# Nanobody mutations against a Marinomonas AraC/XylS-type protein

The target is the HTH araC/xylS-type domain-containing protein from Marinomonas ushuaiensis.

Target sequence: MSLMSNWLDATENKEVDNIKPESRRVYQFRDLMASDEVLTMSLSGISNQLGMSSATLQRNAHEHLNMSVTQFLRIRRLELAKKALYQDGVSIIDAALLAGYNHSSNFTTAFKRQFGVSPTEAYRLSM

Starting nanobody, numbered sequentially along the chain: QVQLQESGGGLVQPGGSLRLSCAASGRTSSYLVMGWFRQAPGKGREFVASIFWSSGRTDYTDSVKGRFTISRDNAKNTMYLQMNNLKPEDTATYYCARGYLPLPDSSRSGLIHWGQGTQVTVSS

Here is the predicted structure of the unmutated complex.
Amino acid sequence: MSLMSNWLDATENKEVDNIKPESRRVYQFRDLMASDEVLTMSLSGISNQLGMSSATLQRNAHEHLNMSVTQFLRIRRLELAKKALYQDGVSIIDAALLAGYNHSSNFTTAFKRQFGVSPTEAYRLSM
Amino acid sequence: QVQLQESGGGLVQPGGSLRLSCAASGRTSSYLVMGWFRQAPGKGREFVASIFWSSGRTDYTDSVKGRFTISRDNAKNTMYLQMNNLKPEDTATYYCARGYLPLPDSSRSGLIHWGQGTQVTVSS
């Protein structure tokens, strides 16, 4: 996360002479992947918006995220669901839906794998 | 707990303008989108406009494109709807809403928070 924080901070104070310049397309990729609207987009929609083939998108994801776009978005949605549980007290069923899961058992497994605690424990800690 | 307070509604003649405001209070960094919906008597609530809070990206229903502008002021935690060239069919109660994602399924009330509504009446 620190690398993404650094490049986000640098976009307003451009003339980053001592940091390796990124291509415009890589910059657009990172900007979109950090955005909130990407959470509502299909992979084809992402490819079209960036002007990238599926293969090029996959290469950028592995190079700059160390994972597939699908896996990255899954993690981002789980983080949103965790925030909703901790900060807003939403139900576990609603958190599962927000994270894109139809069944709370699959959500529970993925959540615990990602965060080390179950959604029930996370909800209880927010109380 | 999020509280949403709309203001700016009223009676206006066709062709006139109004500016709606929606002030949000209470802490939630999890909410990603705000928007406006409207409900005419005897009809369901319909989408009007939305804005992604972080990016400022907007979306509008076709009937208001070019006439309505949604905006936000992050420092005041307030969203606005500038309504120009108002028509009688714009008459409705306008509701501000805040949610995690722009979800089409309004039955998930825990994922969308609604304001109390403000009346807009366009009449000669």

All structures and binding outcomes below come from computation, and none has been measured.

## The acidic residues Asp94 and Glu37 of the target

The first candidate carries G110K in the nanobody's CDR3, and computed binding goes down against the starting design. Gly110 only grazes target Val90 and Asp94, whereas the lysine rests against Asp94. Pairing opposite charges is not enough here, possibly because the loop relies on glycine's small size or backbone freedom.

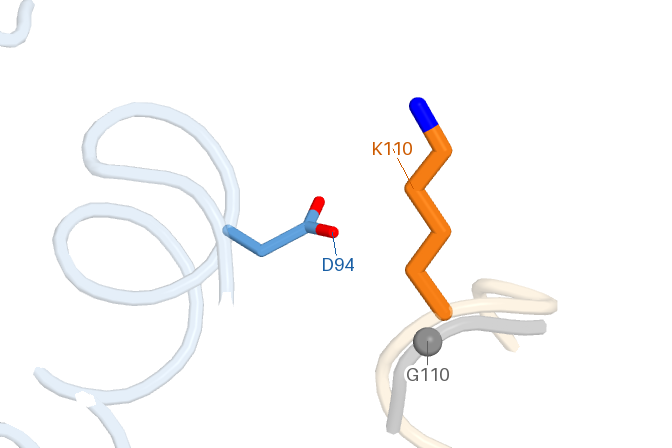
G110K beside target Asp94, with the old side chain in gray, the new one in orange and target residues in blue. These views use one predicted model apiece and draw its polar contacts as dashes; the text goes by what most predictions agree on, which may be fewer bonds.

R57K, in CDR2, is favored by the calculation. Arginine and lysine both lie against target Glu37 and both offer it a positive charge, so the contacts do not explain the gain. This candidate becomes the current lead, and Lys57 is carried forward.

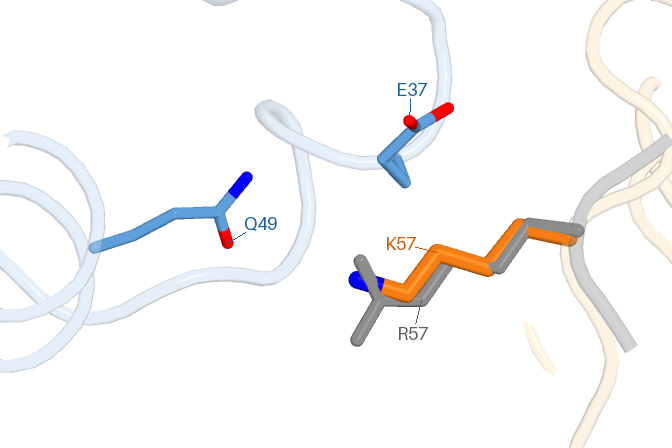
R57K with target Glu37 and Gln49.

## CDR1 and CDR3 against the target helices

Combining P102R and R108I in CDR3 sends computed binding sharply down. In the current lead, Pro102 sits against target Thr40, while Arg108 has no stable contact. The candidate has no reliable bound pose, so its new contacts cannot be read, and either mutation could be responsible.

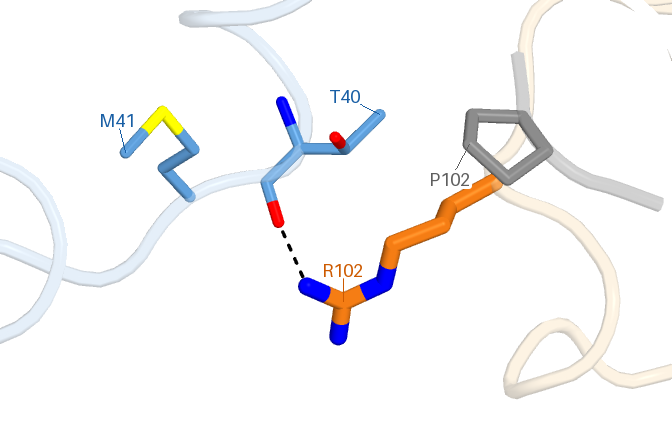
P102R with target Thr40 and Met41.

S29A in CDR1 together with Y100L in CDR3 is strongly disfavored by the calculation. Ser29 merely brushes target Gln87. Tyr100, however, covers target Leu80, Ala84, Val90 and Leu98 and hydrogen-bonds to Asp88. Leucine keeps the hydrophobic character but lacks the ring and hydroxyl. That makes Y100L the likelier cause, although the mutations are not separated and no dependable pose emerges.

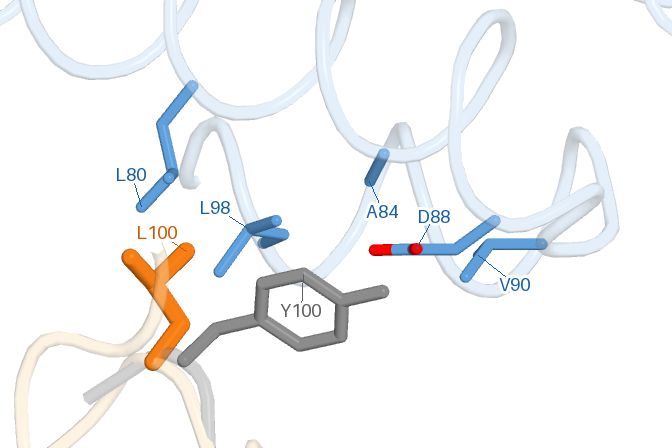
Y100L laid onto the earlier design's pose, with target Leu80, Ala84, Asp88, Val90 and Leu98.

With S30Y in CDR1 and P102F in CDR3, computed binding goes up. Ser30 touches target Lys83 and hydrogen-bonds to Gln87, while Tyr30 lies against both, as a flat ring can along such long side chains. Phe102 gives up the proline's contact with target Thr40 and finds no steady replacement. Elsewhere, the nanobody's Leu103 reaches target Leu97, and its Tyr100 leaves target Val90. The gain may come from the new ring contact or from a reshaped CDR3. Both mutations enter the current lead.

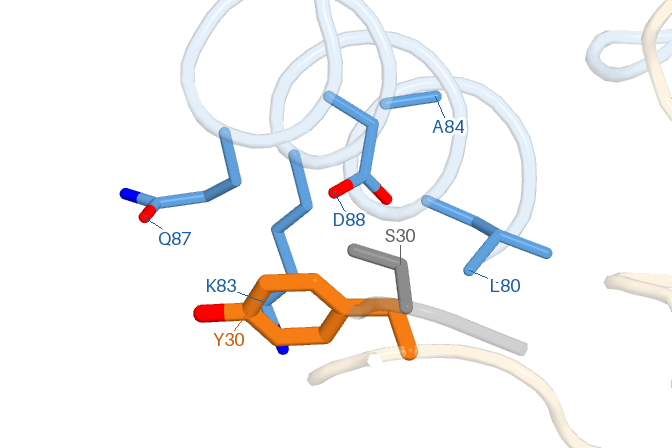
S30Y with target Leu80, Lys83, Ala84, Gln87 and Asp88.

The calculation disfavors the next candidate, Y30D with L101Q. Asp30 keeps the contact with target Gln87 but loses Lys83, despite their opposite charges. In CDR3, Leu101 sits among target Leu39, Thr40, Leu80 and Leu98, and glutamine retains these except Leu39. A polar amide is plausibly a poor match for so hydrophobic a site. The nanobody's Leu111 also loses target Leu97. New CDR1 contacts, from Arg27 to target Gln87 and from Tyr31 to target Asp88, do not make up the difference.

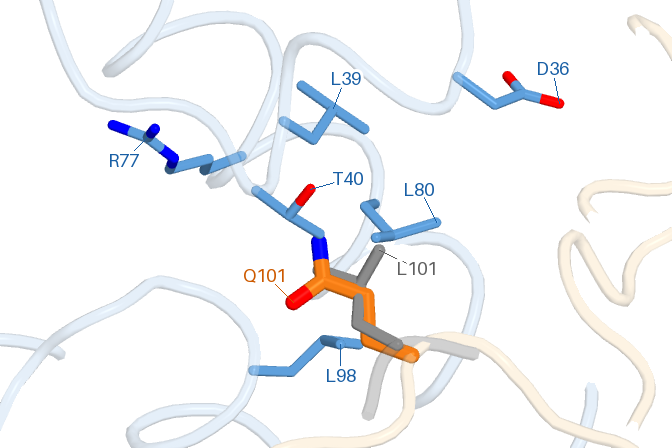
L101Q with target Leu39, Thr40, Leu80 and Leu98.

## The target surface from Leu80 to Leu98 and its neighbors

L111W, alone in CDR3, brings a large fall in computed binding. Leu111 fits against target Asp94, Leu97 and Leu98, and with tryptophan the model cannot settle on a bound arrangement. Both side chains are hydrophobic, so the likely problem is the bulk of the indole ring.

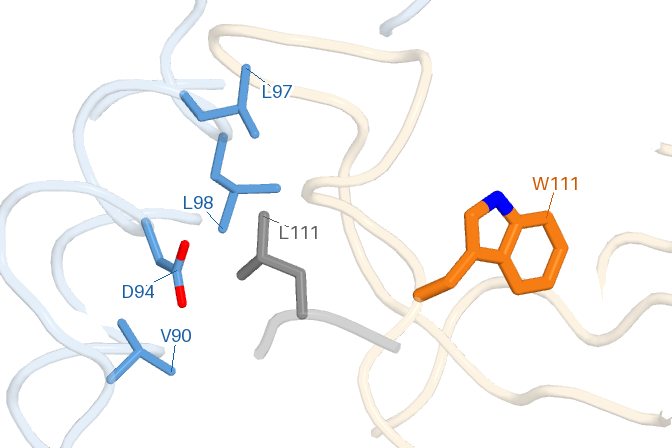
L111W laid onto the earlier design's pose, with target Val90, Asp94, Leu97 and Leu98.

Y30S with L111A leaves computed binding about level, and the current lead stays. The restored Ser30 hydrogen-bonds to target Gln87 in place of the tyrosine's contacts with Lys83 and Gln87. Ala111 holds none of the leucine's contacts steadily. Meanwhile, the nanobody's Tyr31 gains a hydrogen bond to target Asp88, and its Tyr100 reaches target Lys83. These gains may offset the losses, but neither Tyr30 nor Leu111 appears indispensable.

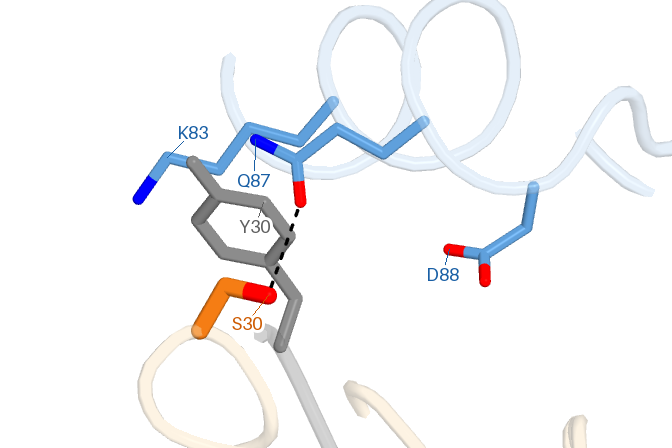
Y30S with target Lys83, Gln87 and Asp88.

A candidate with K57N and L101W is heavily disfavored by the calculation. Asn57 stays against target Glu37 and adds a hydrogen bond to it. Trp101 touches the same target residues as the leucine: Leu39, Thr40, Leu80 and Leu98. The visible loss is between the nanobody's Leu103 and target Leu97. The larger ring may displace CDR3, though a cost from K57N cannot be excluded.

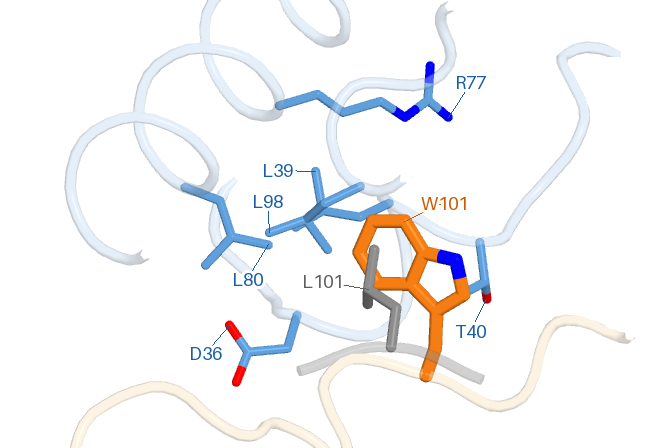
L101W with target Leu39, Thr40, Leu80 and Leu98.

Computed binding also drops steeply when Y100K is paired with L111Y. No trustworthy pose remains to compare with the current lead, where Tyr100 spans target Leu80, Ala84, Asp88 and Leu98. Lysine could in principle pair with Asp88, but it would bring a charge onto a largely nonpolar surface. Tyrosine at 111 adds bulk where tryptophan was already disfavored. Either mutation could account for the result.

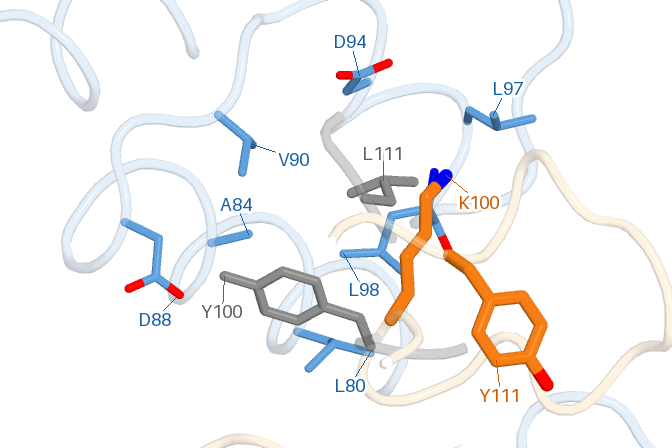
Y100K and L111Y laid onto the earlier design's pose, with target Leu80, Ala84, Asp88, Asp94, Leu97 and Leu98.

Tested by itself, L111R is strongly disfavored by the calculation. Target Asp94 offers a potential salt bridge, yet replacing the leucine that touches it, Leu97 and Leu98 leaves no credible pose. Since alanine is tolerated in one combination while tryptophan and arginine are not, limited room seems the simplest explanation. A charge next to the target's leucines may add to the cost.

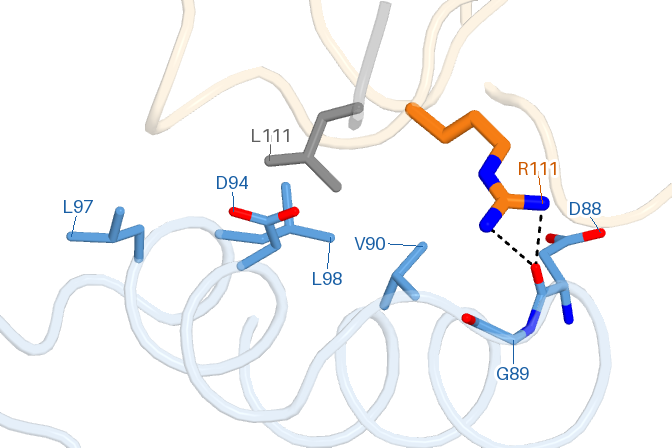
L111R with target Val90, Asp94, Leu97 and Leu98.

Y100P with L111A takes computed binding far below that of the current lead. Pro100 still touches target Leu80 and Leu98 but loses Ala84 and Asp88, including the hydrogen bond. Ala111 only skims target Val90 and Asp94, and the nanobody's Leu103 leaves target Leu97. In CDR1, Tyr30 reaches target Ala84, and both it and Tyr31 hydrogen-bond to target Asp88 without rescuing the candidate. Because L111A was tolerated alongside Y30S, suspicion falls mainly on Y100P, which removes the aromatic ring and constrains the backbone.

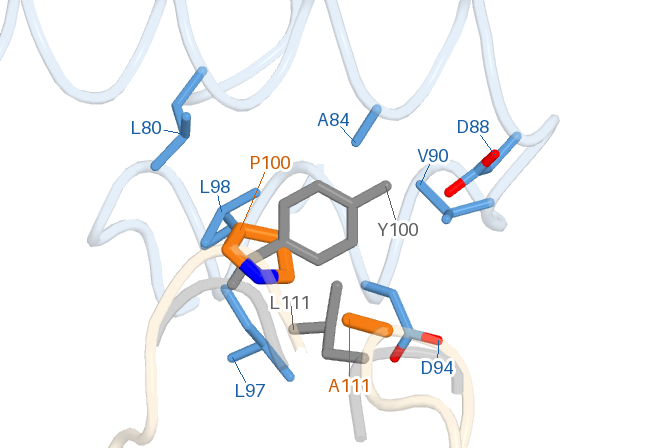
Y100P and L111A with target Leu80, Ala84, Asp88, Asp94, Leu97 and Leu98.

## The flanks around target Asp36, Glu37 and Asp94

The calculation favors W53R in CDR2 combined with S109T in CDR3. Neither tryptophan nor arginine at 53 makes a lasting target contact. Ser109 hardly reaches target Asp94, whereas threonine, with its extra methyl group, settles against it. The nanobody's Leu111 loses target Leu97. The closer fit at 109 may help, as may a positive charge facing an acidic target surface from a distance, but the two effects are not separated. The current lead now includes Arg53 and Thr109.

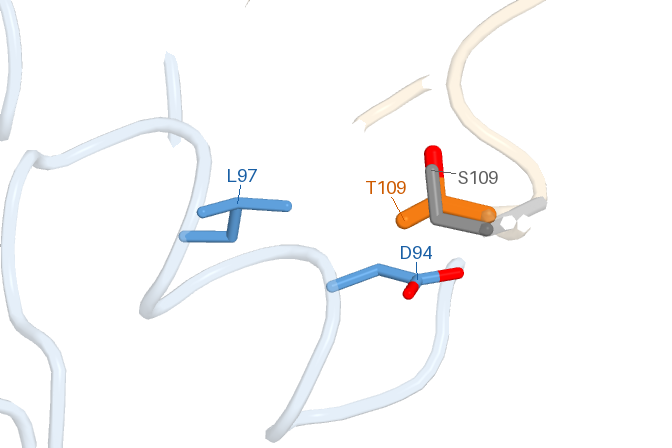
S109T with target Asp94 and Leu97.

L32N in CDR1 with T109Y produces a large drop in computed binding. Leu32 bridges target Asp36 and Leu80, while the more polar asparagine keeps only Asp36. Tyr109 moves from the threonine's partner, target Asp94, to Leu97, which the nanobody's Leu103 no longer touches. Lost hydrophobic contact at 32 and crowding at 109 are both plausible causes.

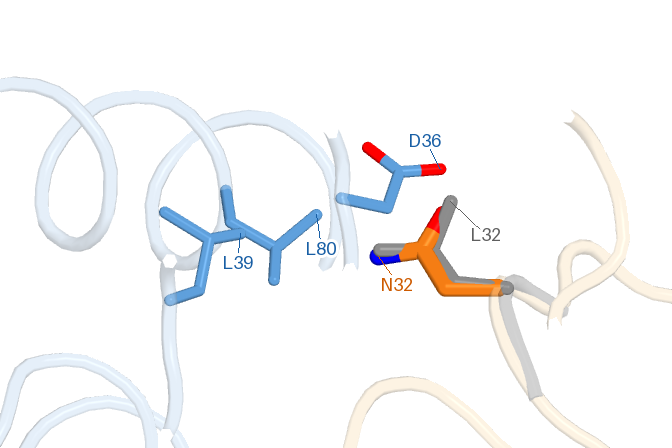
L32N with target Asp36, Leu39 and Leu80.

K57S makes little difference to computed binding and is not carried forward. In the current lead, Lys57 lies against target Glu37 and hydrogen-bonds to Gln49. Serine keeps only the Glu37 contact, so neither the positive charge nor that hydrogen bond seems necessary. The earlier gain from R57K may therefore owe more to removing arginine than to anything specific to lysine.

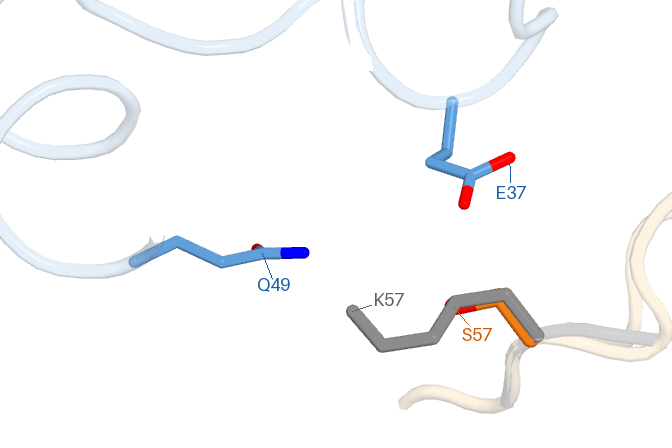
K57S with target Glu37 and Gln49.

For L32H alone, computed binding goes down sharply. Histidine touches target Asp36 and Leu80, as leucine does, and even adds a hydrogen bond to Asp36, so the contacts alone do not account for the loss. A polar side chain may be costly to bury beside target Leu80, an inference that also fits the asparagine candidate.

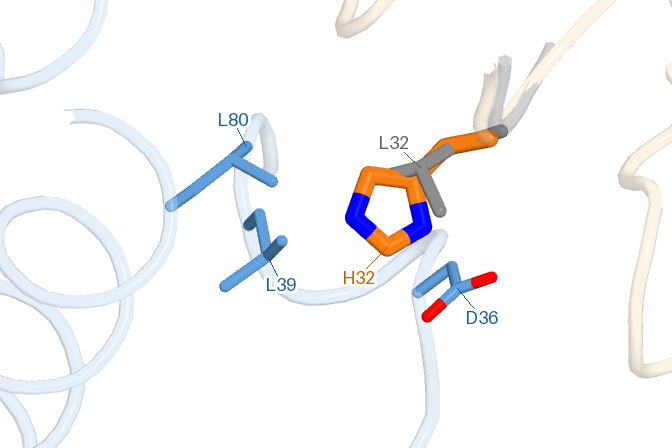
L32H with target Asp36, Leu39 and Leu80.

## The hydrophobic center and its edges

F52Y in CDR2 with L101Y is strongly disfavored by the calculation. Phe52 lies against target Asp36 and Glu37, but Tyr52 retains only Glu37. Tyr101 keeps target Thr40 and Leu98 and hydrogen-bonds to the Leu98 backbone, while losing Leu39 and Leu80. The nanobody's Leu103 again comes away from target Leu97. Trading hydrophobic fit for a hydrogen bond at 101 looks costly, although the added hydroxyl at 52 may share the blame.

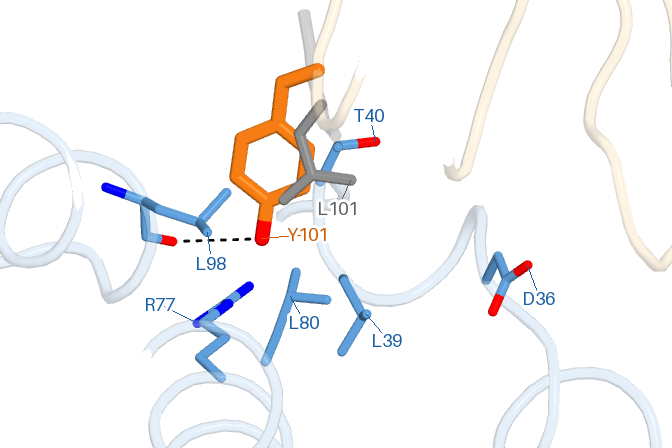
L101Y with target Leu39, Thr40, Leu80 and Leu98.

With S106N and L111F, both in CDR3, computed binding falls a long way. Ser106 has only a glancing contact with target Leu97, while Leu111 rests on target Asp94 and Leu98. The candidate yields no reliable pose. S106N is not tested alone, but the result matches those of the other candidates that enlarge position 111.

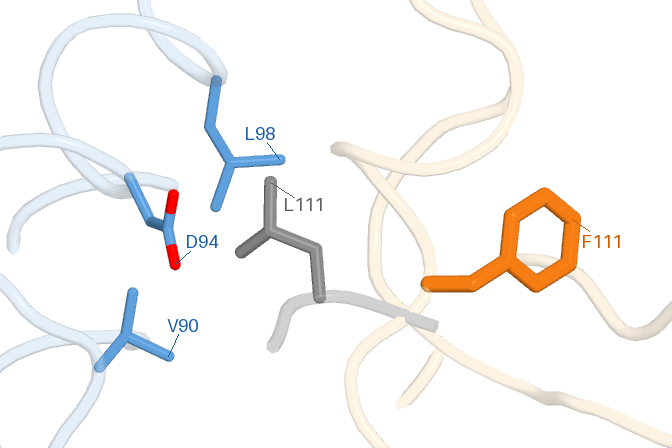
L111F laid near target Val90, Asp94 and Leu98.

## The complex and what the target wants

The best design overall is the current lead, carrying S30Y, W53R, R57K, P102F and S109T. The calculation favors it by a wide margin over the starting nanobody, and its interface is predicted with confidence.

Final sequence: QVQLQESGGGLVQPGGSLRLSCAASGRTSYYLVMGWFRQAPGKGREFVASIFRSSGKTDYTDSVKGRFTISRDNAKNTMYLQMNNLKPEDTATYYCARGYLFLPDSSRTGLIHWGQGTQVTVSS

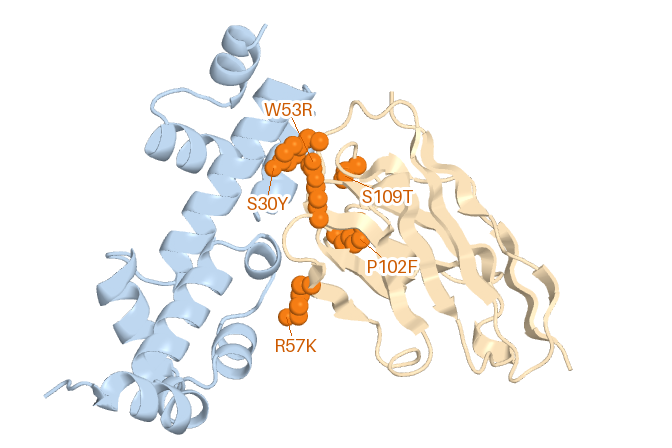
The whole final complex, with the target in pale blue, the nanobody in pale orange and side chains that differ from the start as orange spheres.

The predictions favor a closely fitted hydrophobic center over target Leu39, Leu80 and Leu98. The nanobody's Tyr100 supplies a ring across Leu80, Ala84 and Leu98, along with a hydrogen bond to Asp88. Its Leu101 and Leu32 supply medium-sized aliphatic side chains. Every candidate that replaces one of these residues is disfavored, although only position 32 is tested alone. The nanobody's Leu103 extends this contact to target Leu97, and several disfavored candidates lose that link.

Near target Asp94, the predictions favor compact nanobody residues: threonine at 109, glycine at 110 with its backbone hydrogen bond to Asp94, and nothing larger than leucine at 111. At target Asp36 and Glu37, the favored design keeps Phe52, with Ser55 hydrogen-bonding to Glu37, and lysine or serine serves about equally at 57. Position 30 also seems permissive, with tyrosine resting on target Lys83 in the final design. Arg53 and Phe102 arrive in favored pairs but have no steady target contact.

The predictions argue against polar replacements in the hydrophobic center, large rings at 101 or 111, and long cationic side chains at 110 or 111, however close target Asp94 lies. Against this target, an added hydrogen bond or charge pair does not appear to repay a poorer fit.